Designing an antibody against a Nakamurella heavy-metal-associated domain

An aspartate on one of the target's helices is the landmark of this site, where the starting antibody Fv meets it with both a salt bridge and a hydrogen bond. The target is a heavy-metal-associated domain-containing protein from Nakamurella, possibly just one domain of it.

Target: MTQITSVPVLESFTTTFEVVGMTCSHCVGSVTGELTDTVLGVRNVQIDLASGEVIVVSAVPITESAATAAVEEAGYRLTPGSWR

Starting antibody: VH: QVQLTESGPGLVAPSQSLSITCTVSGFSLTFYSVHWVRQPPGKGLEWLVVIRLRGRTSYNSALKSRLSISKDNSKSQVFLKMNSLQTDDTAMYYCARNNIFDYWGQGTTLTVSS VL: DIELTQSPATLSVTPGDSVSLSCRASQSILVILHWYQQKSHESPRLLIKYASELESGIPSRFSGSGSGTDFTLSINSVETEDFGMYFCQQNLGFLSTFGGGTKLEIK

Modelled complex:
Amino acid sequence: MTQITSVPVLESFTTTFEVVGMTCSHCVGSVTGELTDTVLGVRNVQIDLASGEVIVVSAVPITESAATAAVEEAGYRLTPGSWR
Amino acid sequence: QVQLTESGPGLVAPSQSLSITCTVSGFSLTFYSVHWVRQPPGKGLEWLVVIRLRGRTSYNSALKSRLSISKDNSKSQVFLKMNSLQTDDTAMYYCARNNIFDYWGQGTTLTVSS
Amino acid sequence: DIELTQSPATLSVTPGDSVSLSCRASQSILVILHWYQQKSHESPRLLIKYASELESGIPSRFSGSGSGTDFTLSINSVETEDFGMYFCQQNLGFLSTFGGGTKLEIK
């Protein structure tokens, strides 16, 4: 056993919610772009178009109000009660 | 391959206006914000302005009265205008992509001199 | 406005030394702090995002740490290609600012 070196664990937050009204790939791009551009600390957005499920990975916890505002700015609606 | 390319006049007299263009390729301005940053010779970086994907803007408060930014998504171009130029506006002007400046242009030099 | 103060202004080192560069924010910026390298006559290059995340393609001798107001960029065993300027940048609320920079130079 030689020297053990540790690598810092990057803090990462995952948030899931549903968005109503996304019917095409352009819709996915708009929602992804708005979340990334307007919600603090967003690293990555994954969207399942068929279900409307959105998964956001971020450097800091995100708020439902900020995500709702971004989704509405993109022209869609965050489903009430879907935040987890 | 993501690229940003700045183009501008090079030399401008004091009190005139600067107009410089950032031409982008490899990504869409409808999905990414673009920032302008300047660097006077031998000095540090100074953030100037951002234009966000839907056209909202935020400005460096010290320069806000002299700056404007706009874009043409279909031409993949971002435009910076700065009025009332002085010699201390002499700098390299960069455009950069995203909120974390993951891609930078090579810069364009502006010299403000009589 | 949120001010970023970098220290020291200059570090003179020999290749192989390990160094730490400081960036201090005038108010909490959580982890919304990014580090850039600028070599002579080049555009800046992103090194570290969100205080501690190494950008793809950046050597593992670079690392970042901190949160809130105090941040550190570390270079373990400086190489000759590492000499140049280092800037921190914050982007809280789309009102970005840069620190004044630290020059890393050969002793």

All structures and binding effects here are computed, and none has been measured. Numbering is sequential along each chain, and heavy-chain and light-chain residues belong to the antibody. The aspartate is target D37. Each mutant is compared with the parent, the best design so far.

What do light-chain E53→D and F94→T do together? E53 forms a salt bridge with target R43 and touches L10, while F94 rests against target T38.

Prediction: Predicted affinity increases greatly, and this mutant becomes the parent. D53 keeps the glutamate's contacts, T94 makes no lasting contact, and heavy-chain R54 stops packing against target A74. The contacts do not explain the gain, and neither mutation can be credited alone.

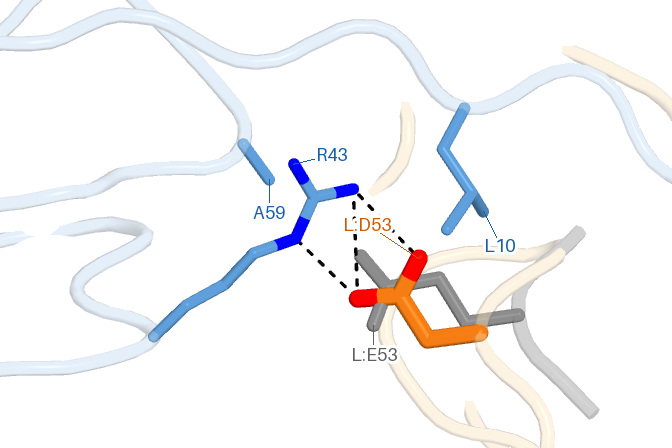
Light-chain E53→D near target L10, R43 and A59, with the old side chain gray, the new one orange and target residues blue. Only one of the repeated predictions is pictured each time, with dashes for its possible hydrogen bonds; a bond that most other predictions lack is treated as absent in the text.

How does light-chain L95→P fare? L95, in CDR-L3, has no persistent contact with the target.

Prediction: Predicted binding is essentially unchanged, so the parent stays. Proline makes no contact either, and the loop apparently tolerates its rigidity.

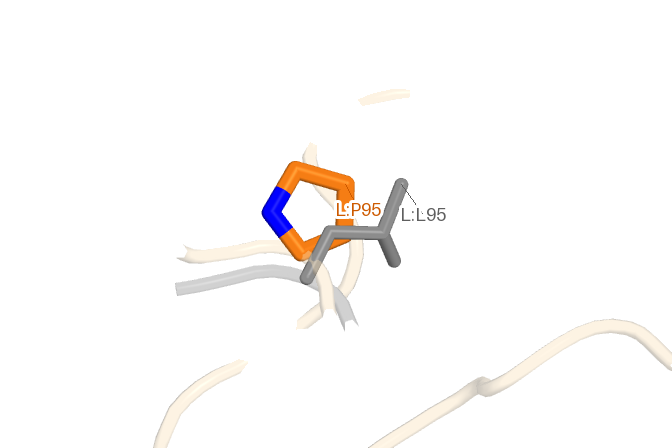
Light-chain L95→P, with no target residue close enough to draw.

What follows from heavy-chain F31→Y with light-chain D53→R? F31 lies against target H26, G29 and S30 on the helix, and D53 pairs with target R43.

Prediction: Predicted binding is much weaker, and no reliable pose emerges. Arginine facing R43 would replace attraction with repulsion, though the tyrosine's added hydroxyl may also contribute.

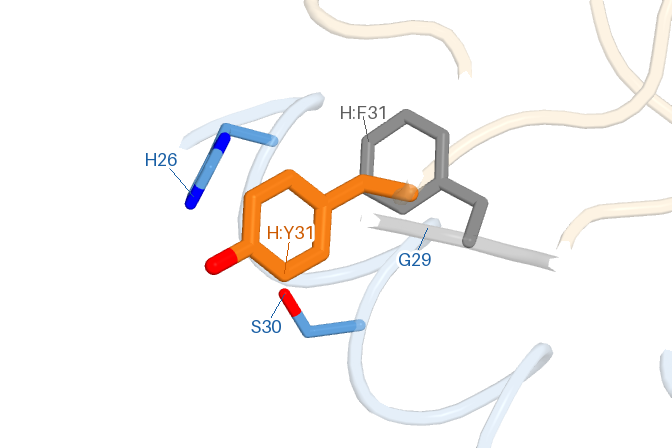
Heavy-chain F31→Y near target H26, G29 and S30.

What is the effect of light-chain V31→M? The valine touches target A59.

Prediction: The mutant is far inferior by the computed score. M31 holds no steady contact with the target, suggesting that a short, branched side chain fits here better than a long, flexible one.

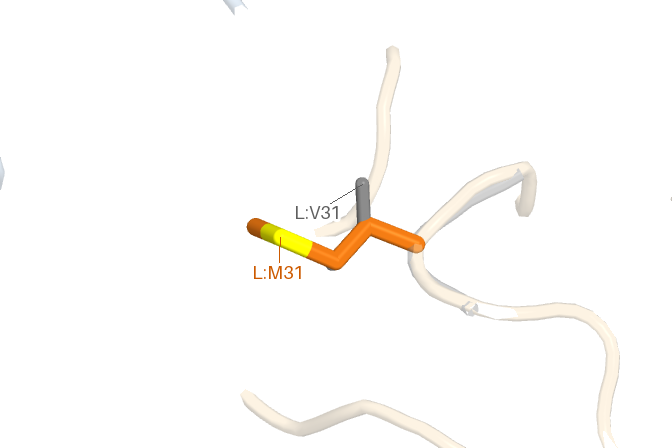
Light-chain V31→M, with the old binder overlaid on the new pose and no target residue near enough to draw.

How do heavy-chain N99→Q and light-chain I32→T combine? N99 hydrogen-bonds to the backbone of target T36 and D37, while I32 contacts target L40 and V60.

Prediction: Predicted affinity decreases sharply. Q99 keeps the backbone bonds and adds packing against D37, whereas T32 touches L40 but loses V60. The smaller, more polar threonine is the likelier cause, though it is not tested alone.

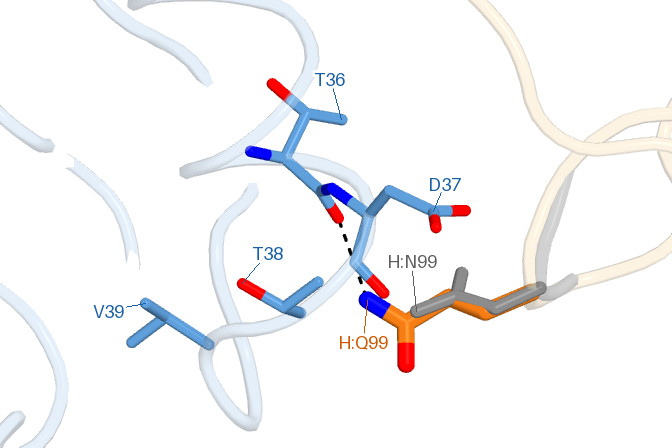
Heavy-chain N99→Q near target T36, D37, T38 and V39.

What about heavy-chain N99→S, which shortens the side chain bonded to the backbone of target T36 and D37?

Prediction: Predicted affinity holds about level, and the parent is retained. Serine gives up T36 but bonds to both the backbone and side chain of D37, plausibly an even trade.

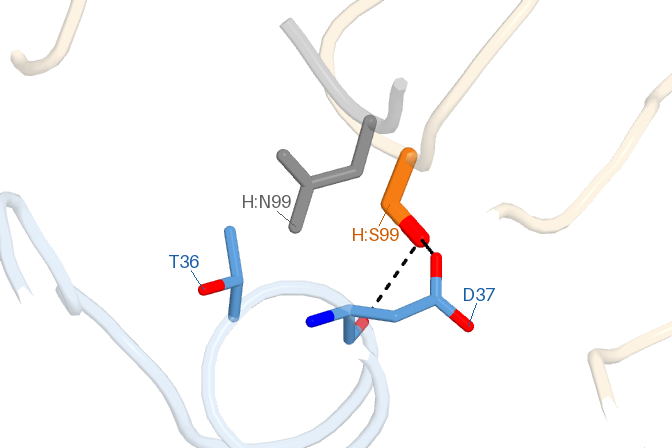
Heavy-chain N99→S beside target T36 and D37.

What happens with heavy-chain F31→Q and light-chain D53→Q? The ring covers target H26, G29 and S30, and the acid pairs with target R43.

Prediction: Much weaker binding is predicted. Q31 touches only G29, and neutral Q53 keeps target L10 but loses the salt bridge. Either loss could matter.

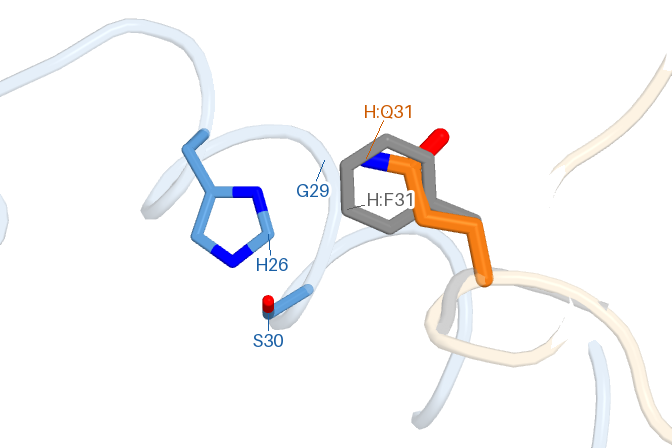
Heavy-chain F31→Q near target H26, G29 and S30.

How does heavy-chain N99→D fare with light-chain L92→G? N99 bonds to the backbone of target T36 and D37, and L92 leans on target L40.

Prediction: Predicted affinity falls steeply, and the model cannot place the antibody with confidence. Aspartate would bring negative charge near D37, while glycine removes the side chain meeting L40. Their effects cannot be separated.

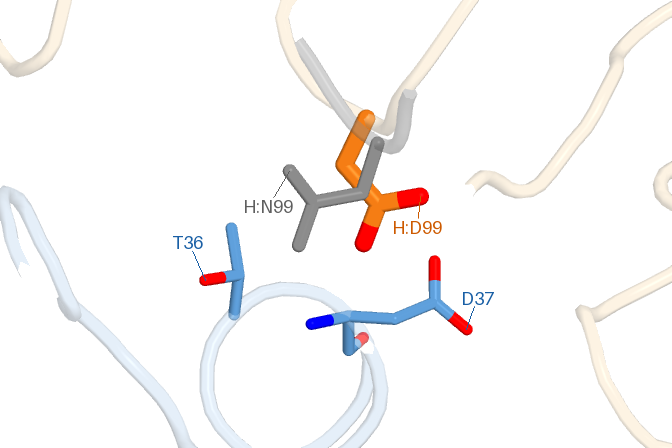
Heavy-chain N99→D near target T36 and D37, with the mutant overlaid on the parent's pose.

What comes of light-chain Y50→D and S52→W? Y50 spans target G41, V42, R43 and A59 and hydrogen-bonds to the V42 backbone. S52 only grazes target L10.

Prediction: Predicted binding is weaker. W52 packs against L10, and D50 touches A59 and forms a salt bridge with R43, but light-chain D53 loses its own. The G41 and V42 contacts vanish, as does the bond from heavy-chain N99 to the target D37 backbone. The new contacts apparently fail to repay these losses.

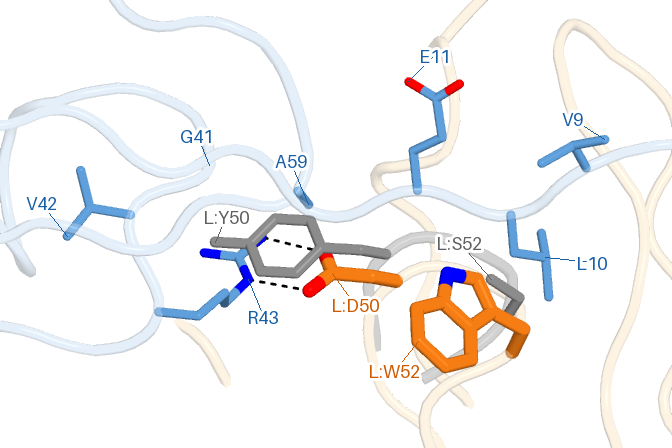
Light-chain Y50→D and S52→W near target V9, L10, E11, G41, V42, R43 and A59.

What does light-chain I32→F do? The isoleucine sits against target L40 and V60.

Prediction: By the computed score, the mutant is greatly inferior. F32 keeps both contacts and adds target G41, but light-chain L30, V31 and L92 lose their hold on target V60, A59 and L40, respectively. The bulky ring probably props its neighbours away.

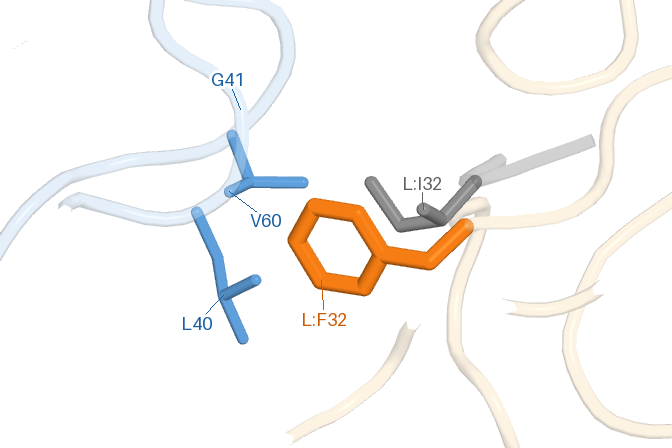
Light-chain I32→F near target L40, G41 and V60.

What is expected from light-chain Y50→G? The tyrosine lies across target G41, V42, R43 and A59.

Prediction: A large decrease in affinity is predicted, with no dependable pose. Glycine leaves nothing to cover this surface and may also loosen the loop.

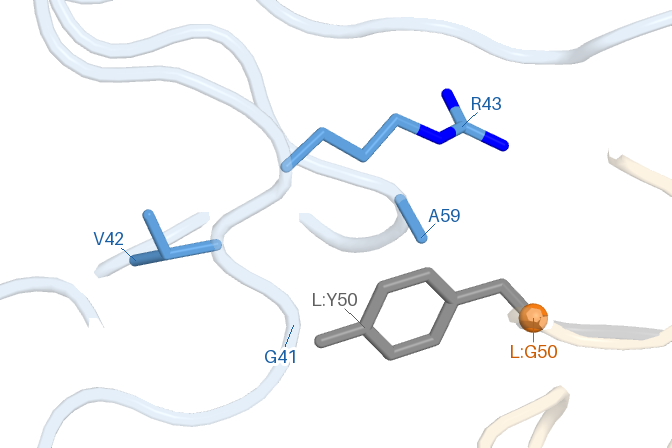
Light-chain Y50→G near target G41, V42, R43 and A59, with the mutant overlaid on the parent's pose.

How does heavy-chain T30→D fare? The threonine just brushes target H26.

Prediction: Predicted affinity increases, and the mutation is carried forward. D30 hydrogen-bonds to H26. A carboxylate is a good partner for a histidine ring, which likely explains the gain.

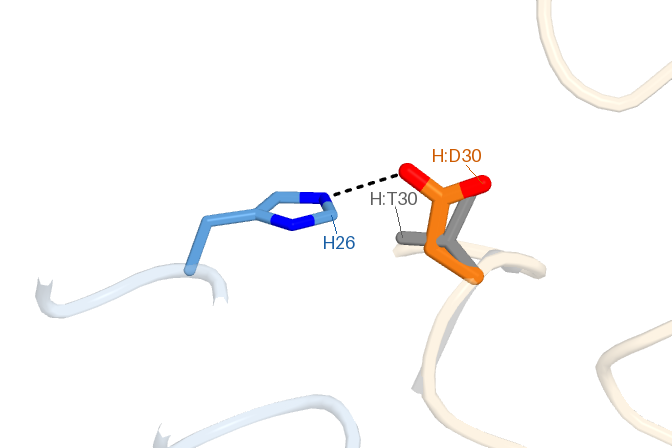
Heavy-chain T30→D beside target H26.

What do heavy-chain R54→K and light-chain L92→Y do together? R54 rests against target E73 and bonds to the A74 backbone, while L92 contacts target L40.

Prediction: Predicted binding is stronger, and both mutations join the parent. K54 stays against E73 without the backbone bond, and Y92 stays against L40. The ring may cover that leucine better, but the contacts do not show which mutation helps.

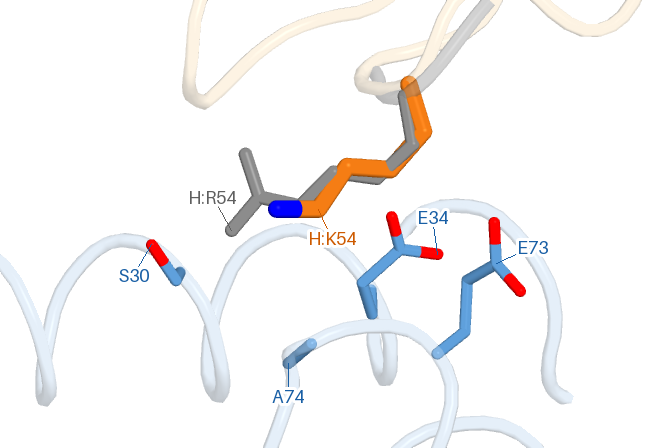
Heavy-chain R54→K near target S30, E34, E73 and A74.

What follows from heavy-chain S58→E and N99→R? S58 has no regular target contact, and N99 bonds to the backbone of target T36 and D37.

Prediction: The computed score is comparable, so the parent stands. E58 remains out of contact, while R99 bonds to the backbone of target D37 and T38 and packs against D37 and L40. Position 99 seems to accept hydrogen-bond donors of quite different sizes.

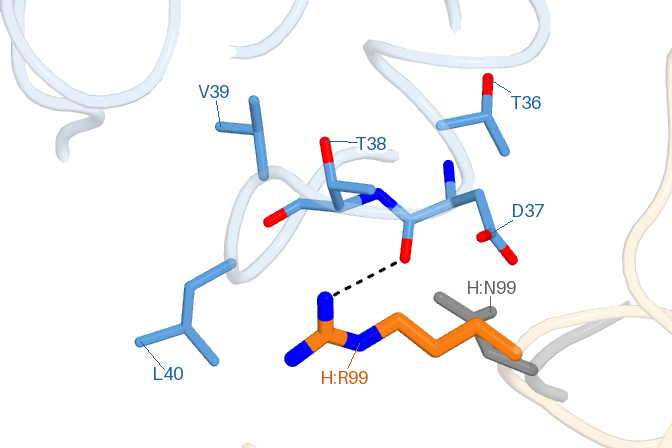
Heavy-chain N99→R near target T36, D37, T38, V39 and L40.

How do light-chain Y50→L and D53→E combine? Y50 covers target G41 through R43 and A59, bonding to the V42 backbone, and D53 pairs with R43.

Prediction: Little changes in predicted binding, and neither mutation is kept. L50 retains only G41 and A59, while E53 keeps the salt bridge and touches target L10. Hydrophobic bulk at position 50 may matter more than the hydrogen bond, although E53 could be compensating.

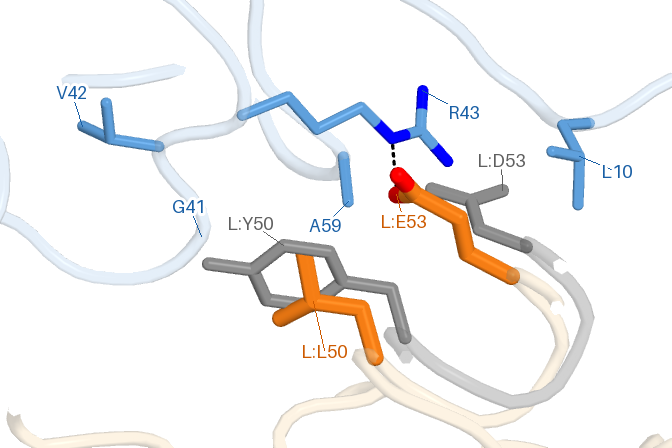
Light-chain Y50→L and D53→E near target L10, G41, V42, R43 and A59.

What does heavy-chain F31→D do? The ring sits against target H26, G29 and S30.

Prediction: Predicted affinity decreases. D31 touches only G29, and neighbouring heavy-chain D30 loses its bond to H26. The ring probably both covers the helix and helps position D30.

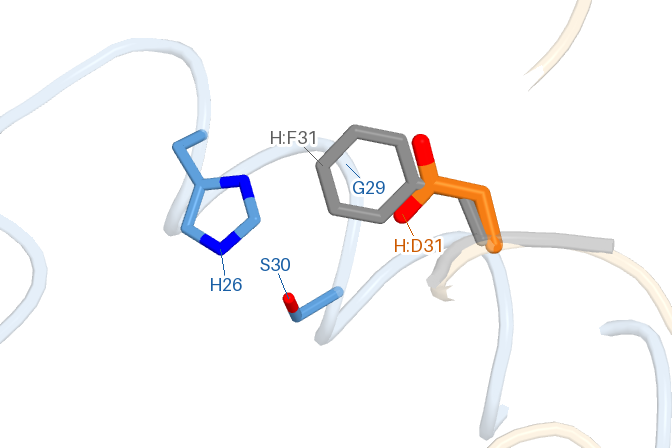
Heavy-chain F31→D near target H26, G29 and S30.

The best design overall carries heavy-chain T30→D and R54→K with light-chain E53→D, L92→Y and F94→T. It is far superior to the start by the computed score, and its interface is modelled with confidence.

Final antibody: VH: QVQLTESGPGLVAPSQSLSITCTVSGFSLDFYSVHWVRQPPGKGLEWLVVIRLKGRTSYNSALKSRLSISKDNSKSQVFLKMNSLQTDDTAMYYCARNNIFDYWGQGTTLTVSS VL: DIELTQSPATLSVTPGDSVSLSCRASQSILVILHWYQQKSHESPRLLIKYASDLESGIPSRFSGSGSGTDFTLSINSVETEDFGMYFCQQNYGTLSTFGGGTKLEIK

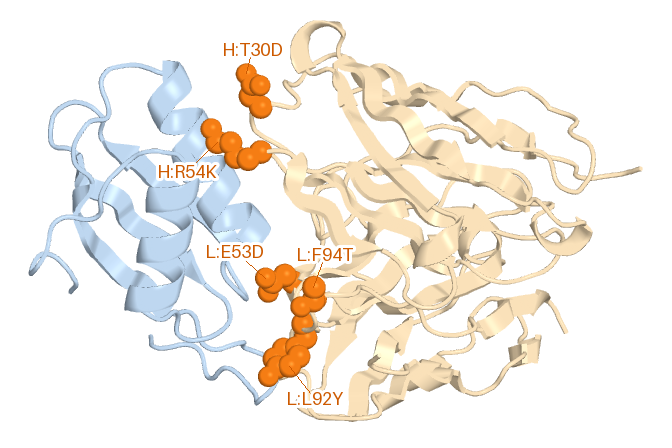
The whole final complex, with the target pale blue, the antibody pale orange and side chains that differ from the start as orange spheres.

Along the target's helices, the predictions favor heavy-chain aspartate at 30 for H26 and phenylalanine at 31 over G29 and S30. Target D37 is held by heavy-chain S33, R52 and L53, all untested, and by a hydrogen-bond donor at 99. Heavy-chain K54 and R56 place positive charge by target E73.

Around target L40, A59 and V60, the predictions favor snug light-chain hydrophobes: valine at 31, isoleucine at 32, tyrosine at 92, and tyrosine or possibly leucine at 50. Target R43 is best met by an acid at light-chain 53. The predictions argue against larger residues at light-chain 31 or 32, glycine or aspartate at light-chain 50, and aspartate at heavy-chain 31. On the evidence of paired mutations only, they also discourage removing the acid at light-chain 53 or adding one at heavy-chain 99.